# Nanobody variants against a bacterial NTP pyrophosphohydrolase

Target, a bacterial NTP pyrophosphohydrolase: MSRREQVVLTNMCMITDGQQVLIQDRKSEKWPGVTFPGGHVEHGESIVSSVVREVKEETGLTVSNLELCGIQNWTDPIDHYRYLVFCYKTSHFSGSIQSSDEGEVFWIEREDLKNVQLADGFETMLEIFEQPQLTENFYWFEDGEWKVENK

Starting nanobody, numbered sequentially along the chain: AVQLQASGGGFVQPGGSLRLSCAASGFTVSRANMNWFRQAPGKEREFVSEIKSGDGKTYYADSVKGRFTISRDNSKNTVYLQMNSLRAEDTATYYCAKSTSPVSYDLEYLYWGQGTQVTVSS

Modelled complex:
């Protein structure tokens, strides 16, 4: 039995400045709503380096001192690939904000996250960033429905 | 093996209607998010419509709202795109695609079928 599986590796980074958090408001007609900056880990690329690269590309900021908060994990029930999102946070950054084609980027108060439209699925994922004891946002497909649990 | 076969394209005059079909094999359409995208010559492929797995909630690009309707027939394992009030700017190759992601912010893992040409011209 092979212990190898097909995987998709991605990342996401919560960037804070005091009580503010940097959000990306996606303007996609398909996936509207607020998330944190992030993207793919390229073939052979360091996961930490991919976070720095994606944040720079999407926000103009250079981040450092990344802390791993946890991982979103699910497996496609049809094509059987594993999808992982490595969730990082930091308060260490430099540079000036520049929005990208993926959406407008701006600071809001952390307490205001409850007042904005979050991208589908981001609400439970947010707990991984906020609660140190939770390190996995896990989805599984059961009886035609996706189920979710934070662990 | 997953296969998506799109059909039903053709020539139509402005104001006319077409119904596209996407026959699926290798999976059950109700277990996947099913999508239509389109691509006009020289342009990037753009989202048209989606029907979600399970409850079948539907989504549309602003440019097609009120004119296009996505639906599925689980007994035929087929997804449809009813296109009404067609305009010249709807001319494109239309692609059926699937995703099984539990979250909406993931664009990367669409499986694409072959396209069908729609041409709207007087």
């Amino acid at each position: 039995m092979s212990r190898r599986e097909q995987v998709v590796l991605t990342n996401m980074c919560m960037i804070t400045d005091g009580q503010q958090v940097l959000i990306q408001d996606r303007k996609s007609e398909k996936w509207p709503g607020v998330t944190f900056p992030g993207g793919h880990v390229e073939h052979g690329e360091s996961i930490v380096s991919s976070v720095v690269r994606e944040v720079k590309e999407e926000t103009g900021l250079t981040v450092s001192n990344l802390e791993l908060c946890g991982i979103q994990n699910w497996t496609d029930p049809i094509d059987h690939y594993r999808y992982l999102v490595f969730c990082y946070k930091t308060s260490h950054f430099s540079g000036s904000i520049q929005s990208s084609d993926e959406g407008e980027v701006f600071w809001i108060e952390r307490e205001d996250l409850k007042n904005v439209q979050l991208a589908d699925g981001f609400e439970t994922m947010l707990e991984i960033f906020e609660q140190p004891q939770l390190t996995e946002n896990f989805y599984w497909f059961e009886d035609g429905e996706w189920k979710v649990e934070n662990k | 093996a997953v296969q998506l076969q799109a059909s039903g394209g053709g020539f139509v005059q402005p104001g006319g209607s077409l119904r596209l079909s996407c026959a699926a094999s290798g999976f059950t359409v109700s277990r996947a998010n099913m999508n239509w995208f389109r691509q006009a010559p020289g342009k990037e492929r753009e989202f048209v419509s989606e029907i979600k797995s399970g409850d079948g909630k539907t989504y549309y690009a602003d440019s097609v709202k009120g004119r296009f309707t996505i639906s599925r027939d689980n007994s035929k394992n087929t997804v449809y795109l009813q296109m009404n009030s067609l305009r010249a700017e709807d001319t494109a190759t239309y692609y059926c695609a699937k995703s099984t992601s539990p979250v909406s912010y993931d664009l990367e893992y669409l499986y694409w079928g072959q396209g069908t040409q729609v041409t709207v011209s007087s």

All structures and effects described here are computed, not measured, and come from assessing predicted binding interfaces.

Trial 1. With the starting nanobody as the template, the CDR3 substitutions P102R and S104Y are predicted to impair binding severely. P102 nestles against the target's W74, Y139 and W146, while S104 hydrogen-bonds to the backbone of target D120. The bulkier replacements may not fit, but the variant cannot be placed reliably, so its contacts are unknown.

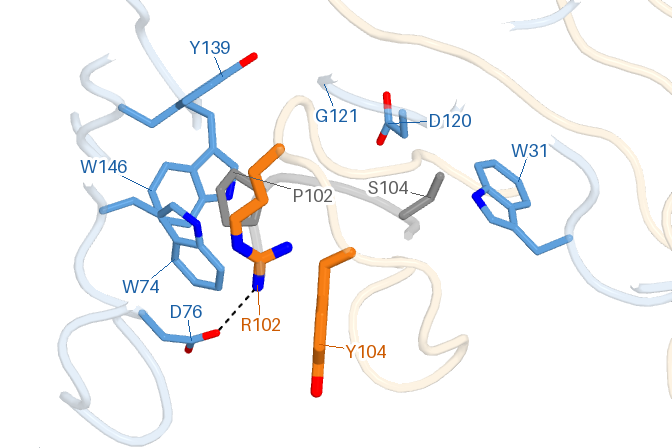
P102R and S104Y, with old side chains gray, new ones orange and target residues, including W74, D120, Y139 and W146, blue. These views use one predicted model apiece and draw its polar contacts as dashes; the text goes by what most predictions agree on, which may be fewer bonds.

Trial 2. F27S and R31K, in CDR1, are predicted to diminish binding. In the template, F27 rests on target I78 and R31 on target F141. Losing the phenyl ring may cost a hydrophobic contact, though the variant's binding mode is uncertain.

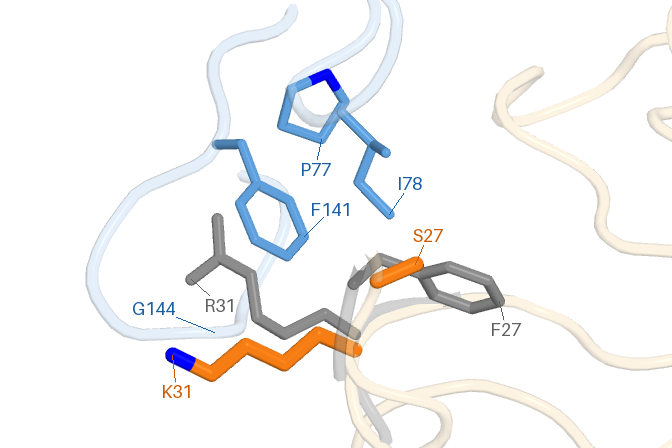
F27S and R31K superimposed on the template's pose, near target I78 and F141.

Trial 3. With P102Y and Y105V in CDR3, predicted affinity decreases sharply. Besides replacing the proline, this removes a tyrosine that contacts the target's T35, A119, F122 and M125 and hydrogen-bonds to its Q72. No dependable pose emerges to show what either replacement does.

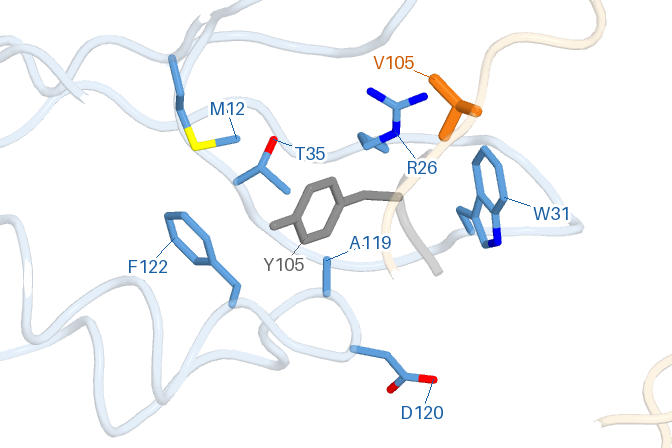
Y105V superimposed on the template's pose, near target T35, A119 and F122.

Trial 4. Y105V alone is predicted to improve binding. The pose shifts: V105 lies against target W74 and Y83 instead of the tyrosine's partners, and binder V103 also reaches W74. A compact hydrophobic residue seems to suit this aromatic surface, and P102Y was probably the liability in trial 3. This variant becomes the template.

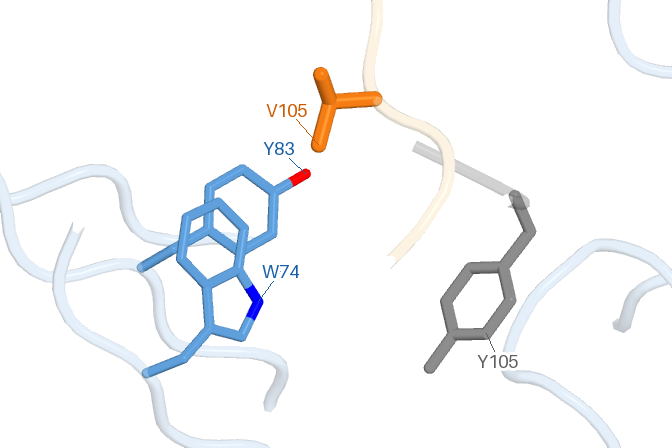
Y105V beside target W74 and Y83, with the previous binder superimposed on the new pose.

Trial 5. V105P is predicted to be deleterious. Proline touches target W31 and makes a backbone hydrogen bond to it, but gives up target W74 and Y83, while binder V103 also leaves W74. The new bond apparently cannot repay the lost packing, and the template keeps valine.

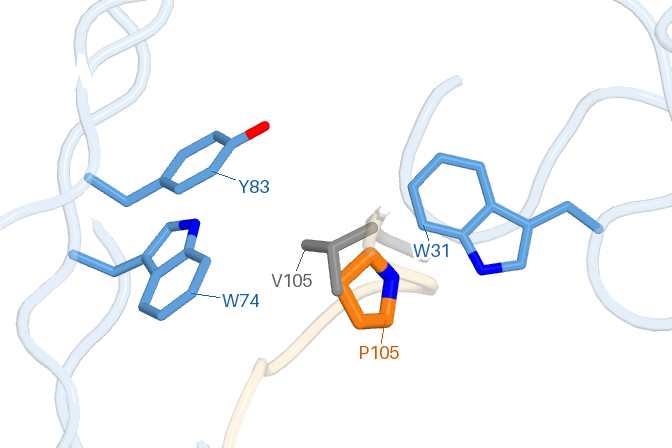
V105P with target W31, W74 and Y83.

Trial 6. S99D and Y111F, at opposite ends of CDR3, are predicted to boost binding greatly. S99 has no persistent partner, whereas D99 forms a salt bridge with target K30. Y111 only grazes target D79, and F111 makes no lasting contact. The charge pair is the plausible explanation, although it is not tested alone. Both substitutions join the template.

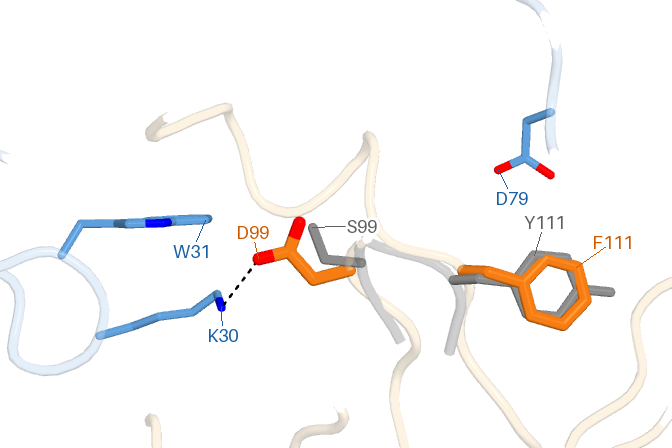
S99D and Y111F with target K30, W31 and D79.

Trial 7. D106M and L107G, in CDR3, are predicted to impair binding heavily. Methionine trades the aspartate's hydrogen bond with target H40 for contacts with target T10, G38 and G39 and a backbone bond to its Y83. Glycine loses most of the leucine's contact with target W31. Either loss could matter.

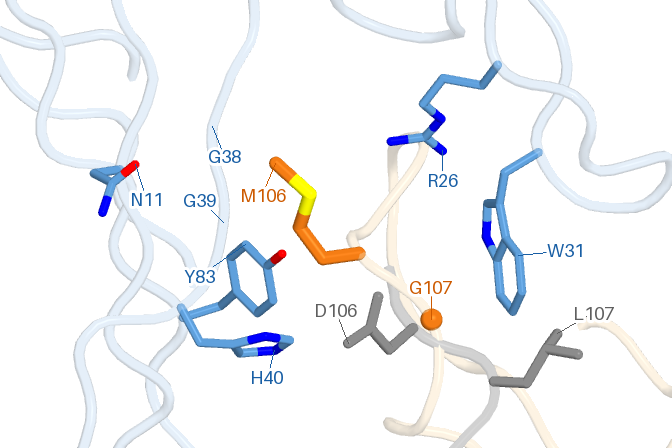
D106M and L107G with target W31, G38, G39, H40 and Y83.

Trial 8. R31S in CDR1 and Y109T in CDR3 are predicted to be neutral, leaving the template unchanged. S31 gives up target F141 and merely brushes its I78. Y109 contacts target V8 and hydrogen-bonds to target H40; T109 instead meets the target's W74, Y81 and Y83, bonding to Y81 through the backbone. Gains and losses seem to cancel.

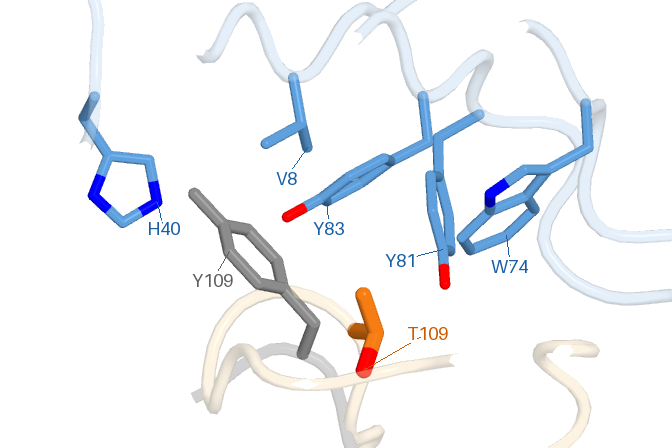
Y109T with target V8, H40, W74, Y81 and Y83.

Trial 9. When S53T in CDR2 accompanies V105W, predicted affinity decreases steeply. Either residue at 53 only skims target G144. The tryptophan abandons the target's W31, W74 and Y83 for its M12 and R26, suggesting that an indole is too large for the valine's site.

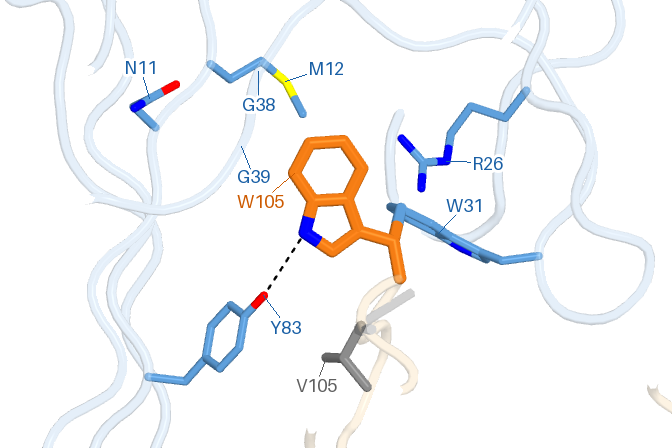
V105W with target M12, R26, W31 and Y83.

Trial 10. Y109T and L110F, in CDR3, leave predicted affinity about the same. T109 again exchanges target V8 and H40 for the nearby aromatics, and F110 leans on target W31 just as leucine does. The larger side chain finds no additional partner, and the template stands.

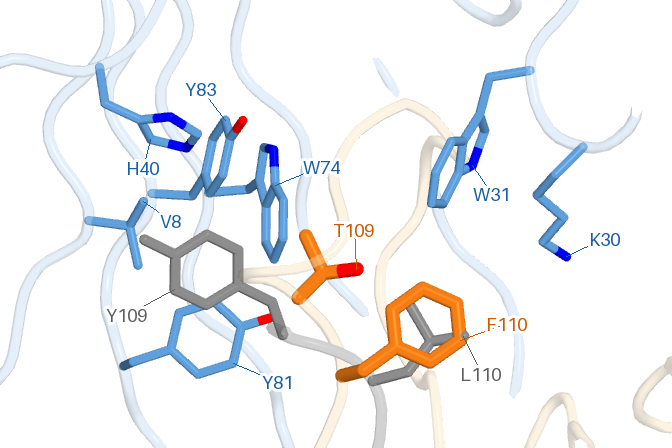
Y109T and L110F with target V8, W31, H40, W74 and Y83.

Trial 11. V105E is predicted to be strongly deleterious. Glutamate forms a salt bridge with target R26 but forfeits the valine's contacts with target W31, W74 and Y83. Hydrophobic fit appears to be worth more here than a charge pair.

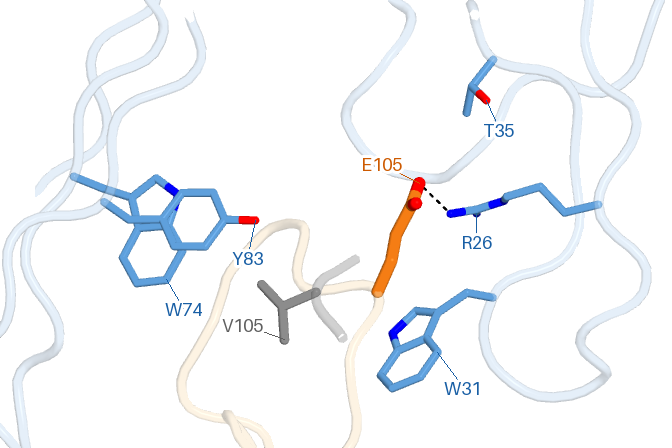
V105E with target R26, W31, W74 and Y83.

Trial 12. The CDR3 pair T100F and S104M is predicted to be neutral and is not retained. F100 loses the threonine's hydrogen bond to target D76 but adds packing against target F141 and W146. M104 keeps the serine's contact with target W31 and extends to its R26. The extra packing may simply offset the lost bond.

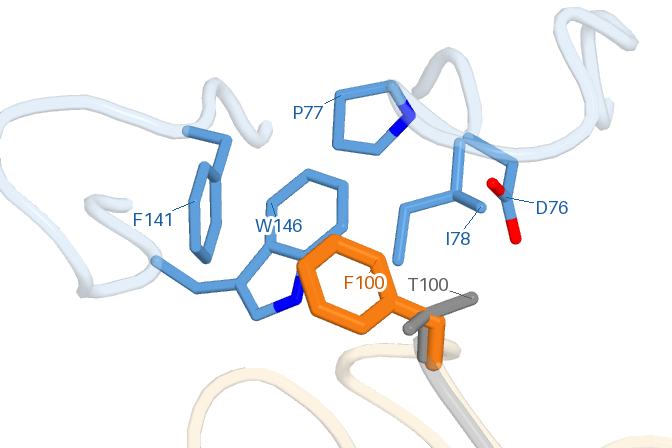
T100F with target D76, P77, I78, F141 and W146.

Trial 13. R31K with Y109T makes little difference to predicted binding, so the template stays. K31 loses target F141 without finding a stable alternative, while T109 again moves from target V8 and H40 to its W74, Y81 and Y83. As in trial 8, the arginine looks dispensable, at least alongside T109.

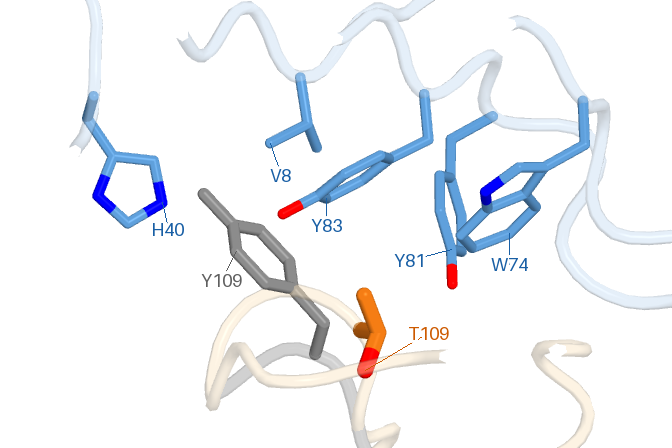
Y109T among target V8, H40, W74, Y81 and Y83.

Trial 14. With N35D in CDR1 and Y109Q in CDR3, predicted affinity increases. D35 turns the asparagine's hydrogen bond with target K30 into a salt bridge, joining binder E50 and D99 around that lysine. Q109 keeps target V8 and exchanges its H40 for Y83. Either substitution could contribute, and both enter the template.

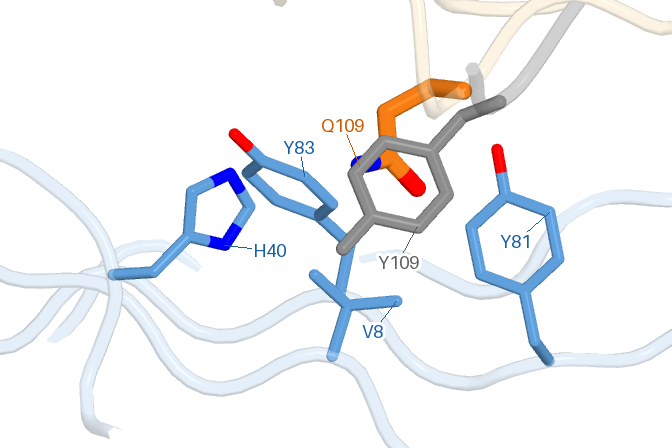
Y109Q with target V8, H40, Y81 and Y83.

Trial 15. V103E and D106S, in CDR3, are predicted to diminish binding. E103 keeps target Y139 but leaves its Q72 and W74, bringing a negative charge close to target D120. S106 lacks the aspartate's hydrogen bond to target H40. Repulsion and lost contacts may both count.

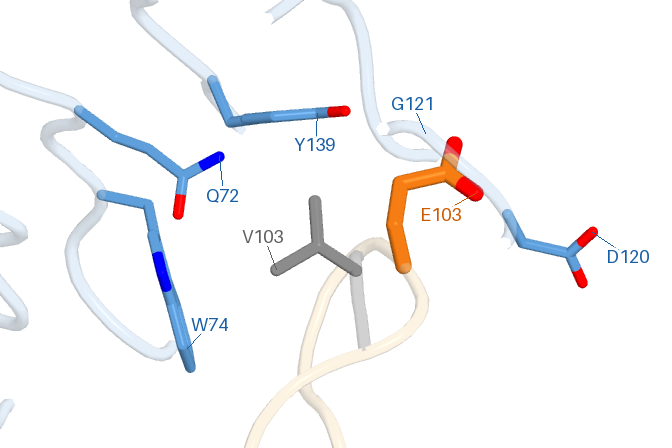
V103E with target Q72, W74, D120, G121 and Y139.

Trial 16. V105L and D106G are predicted to impair binding severely. Leucine only brushes target R26 and W31, losing the valine's aromatic packing and backbone bond to R26. Glycine drops the hydrogen bond to target H40, and binder Q109 slips off target Y83. The two effects cannot be separated.

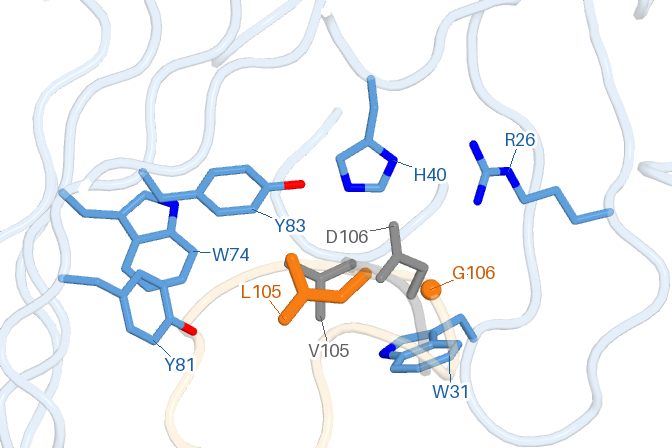
V105L and D106G with target R26, W31, H40, W74 and Y83.

The best design is the template from trial 14, which carries N35D, S99D, Y105V, Y109Q and Y111F. Its interface is modelled with confidence, and its predicted binding is far better than the starting nanobody's.

Final sequence: AVQLQASGGGFVQPGGSLRLSCAASGFTVSRANMDWFRQAPGKEREFVSEIKSGDGKTYYADSVKGRFTISRDNSKNTVYLQMNSLRAEDTATYYCAKDTSPVSVDLEQLFWGQGTQVTVSS

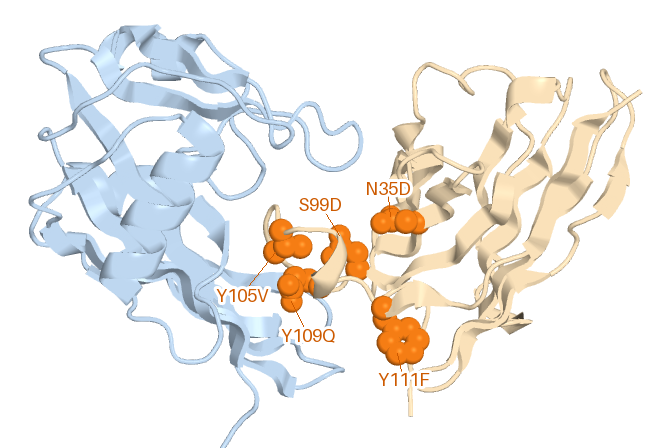
The final complex, with the target pale blue, the binder pale orange and side chains that differ from the start as orange spheres.

Against this target, the predictions favor acidic side chains around its K30, supplied by binder D35, E50 and D99, and a CDR3 fitted closely to its aromatic residues. Binder P102 and V103 cover target W74 and Y139, while V105 spans target W31, W74 and Y83. Valine is the preferred residue tried at 105, ahead of aromatics, proline and glutamate.

The predictions also favor keeping binder D106 for its hydrogen bond to target H40, L107 against target W31 and F27 against target I78, while avoiding bulk at binder position 102 and negative charge at 103, although these preferences all rest on paired substitutions. Binder positions 100, 109 and 110 appear more forgiving, provided the replacement keeps its contacts or finds others.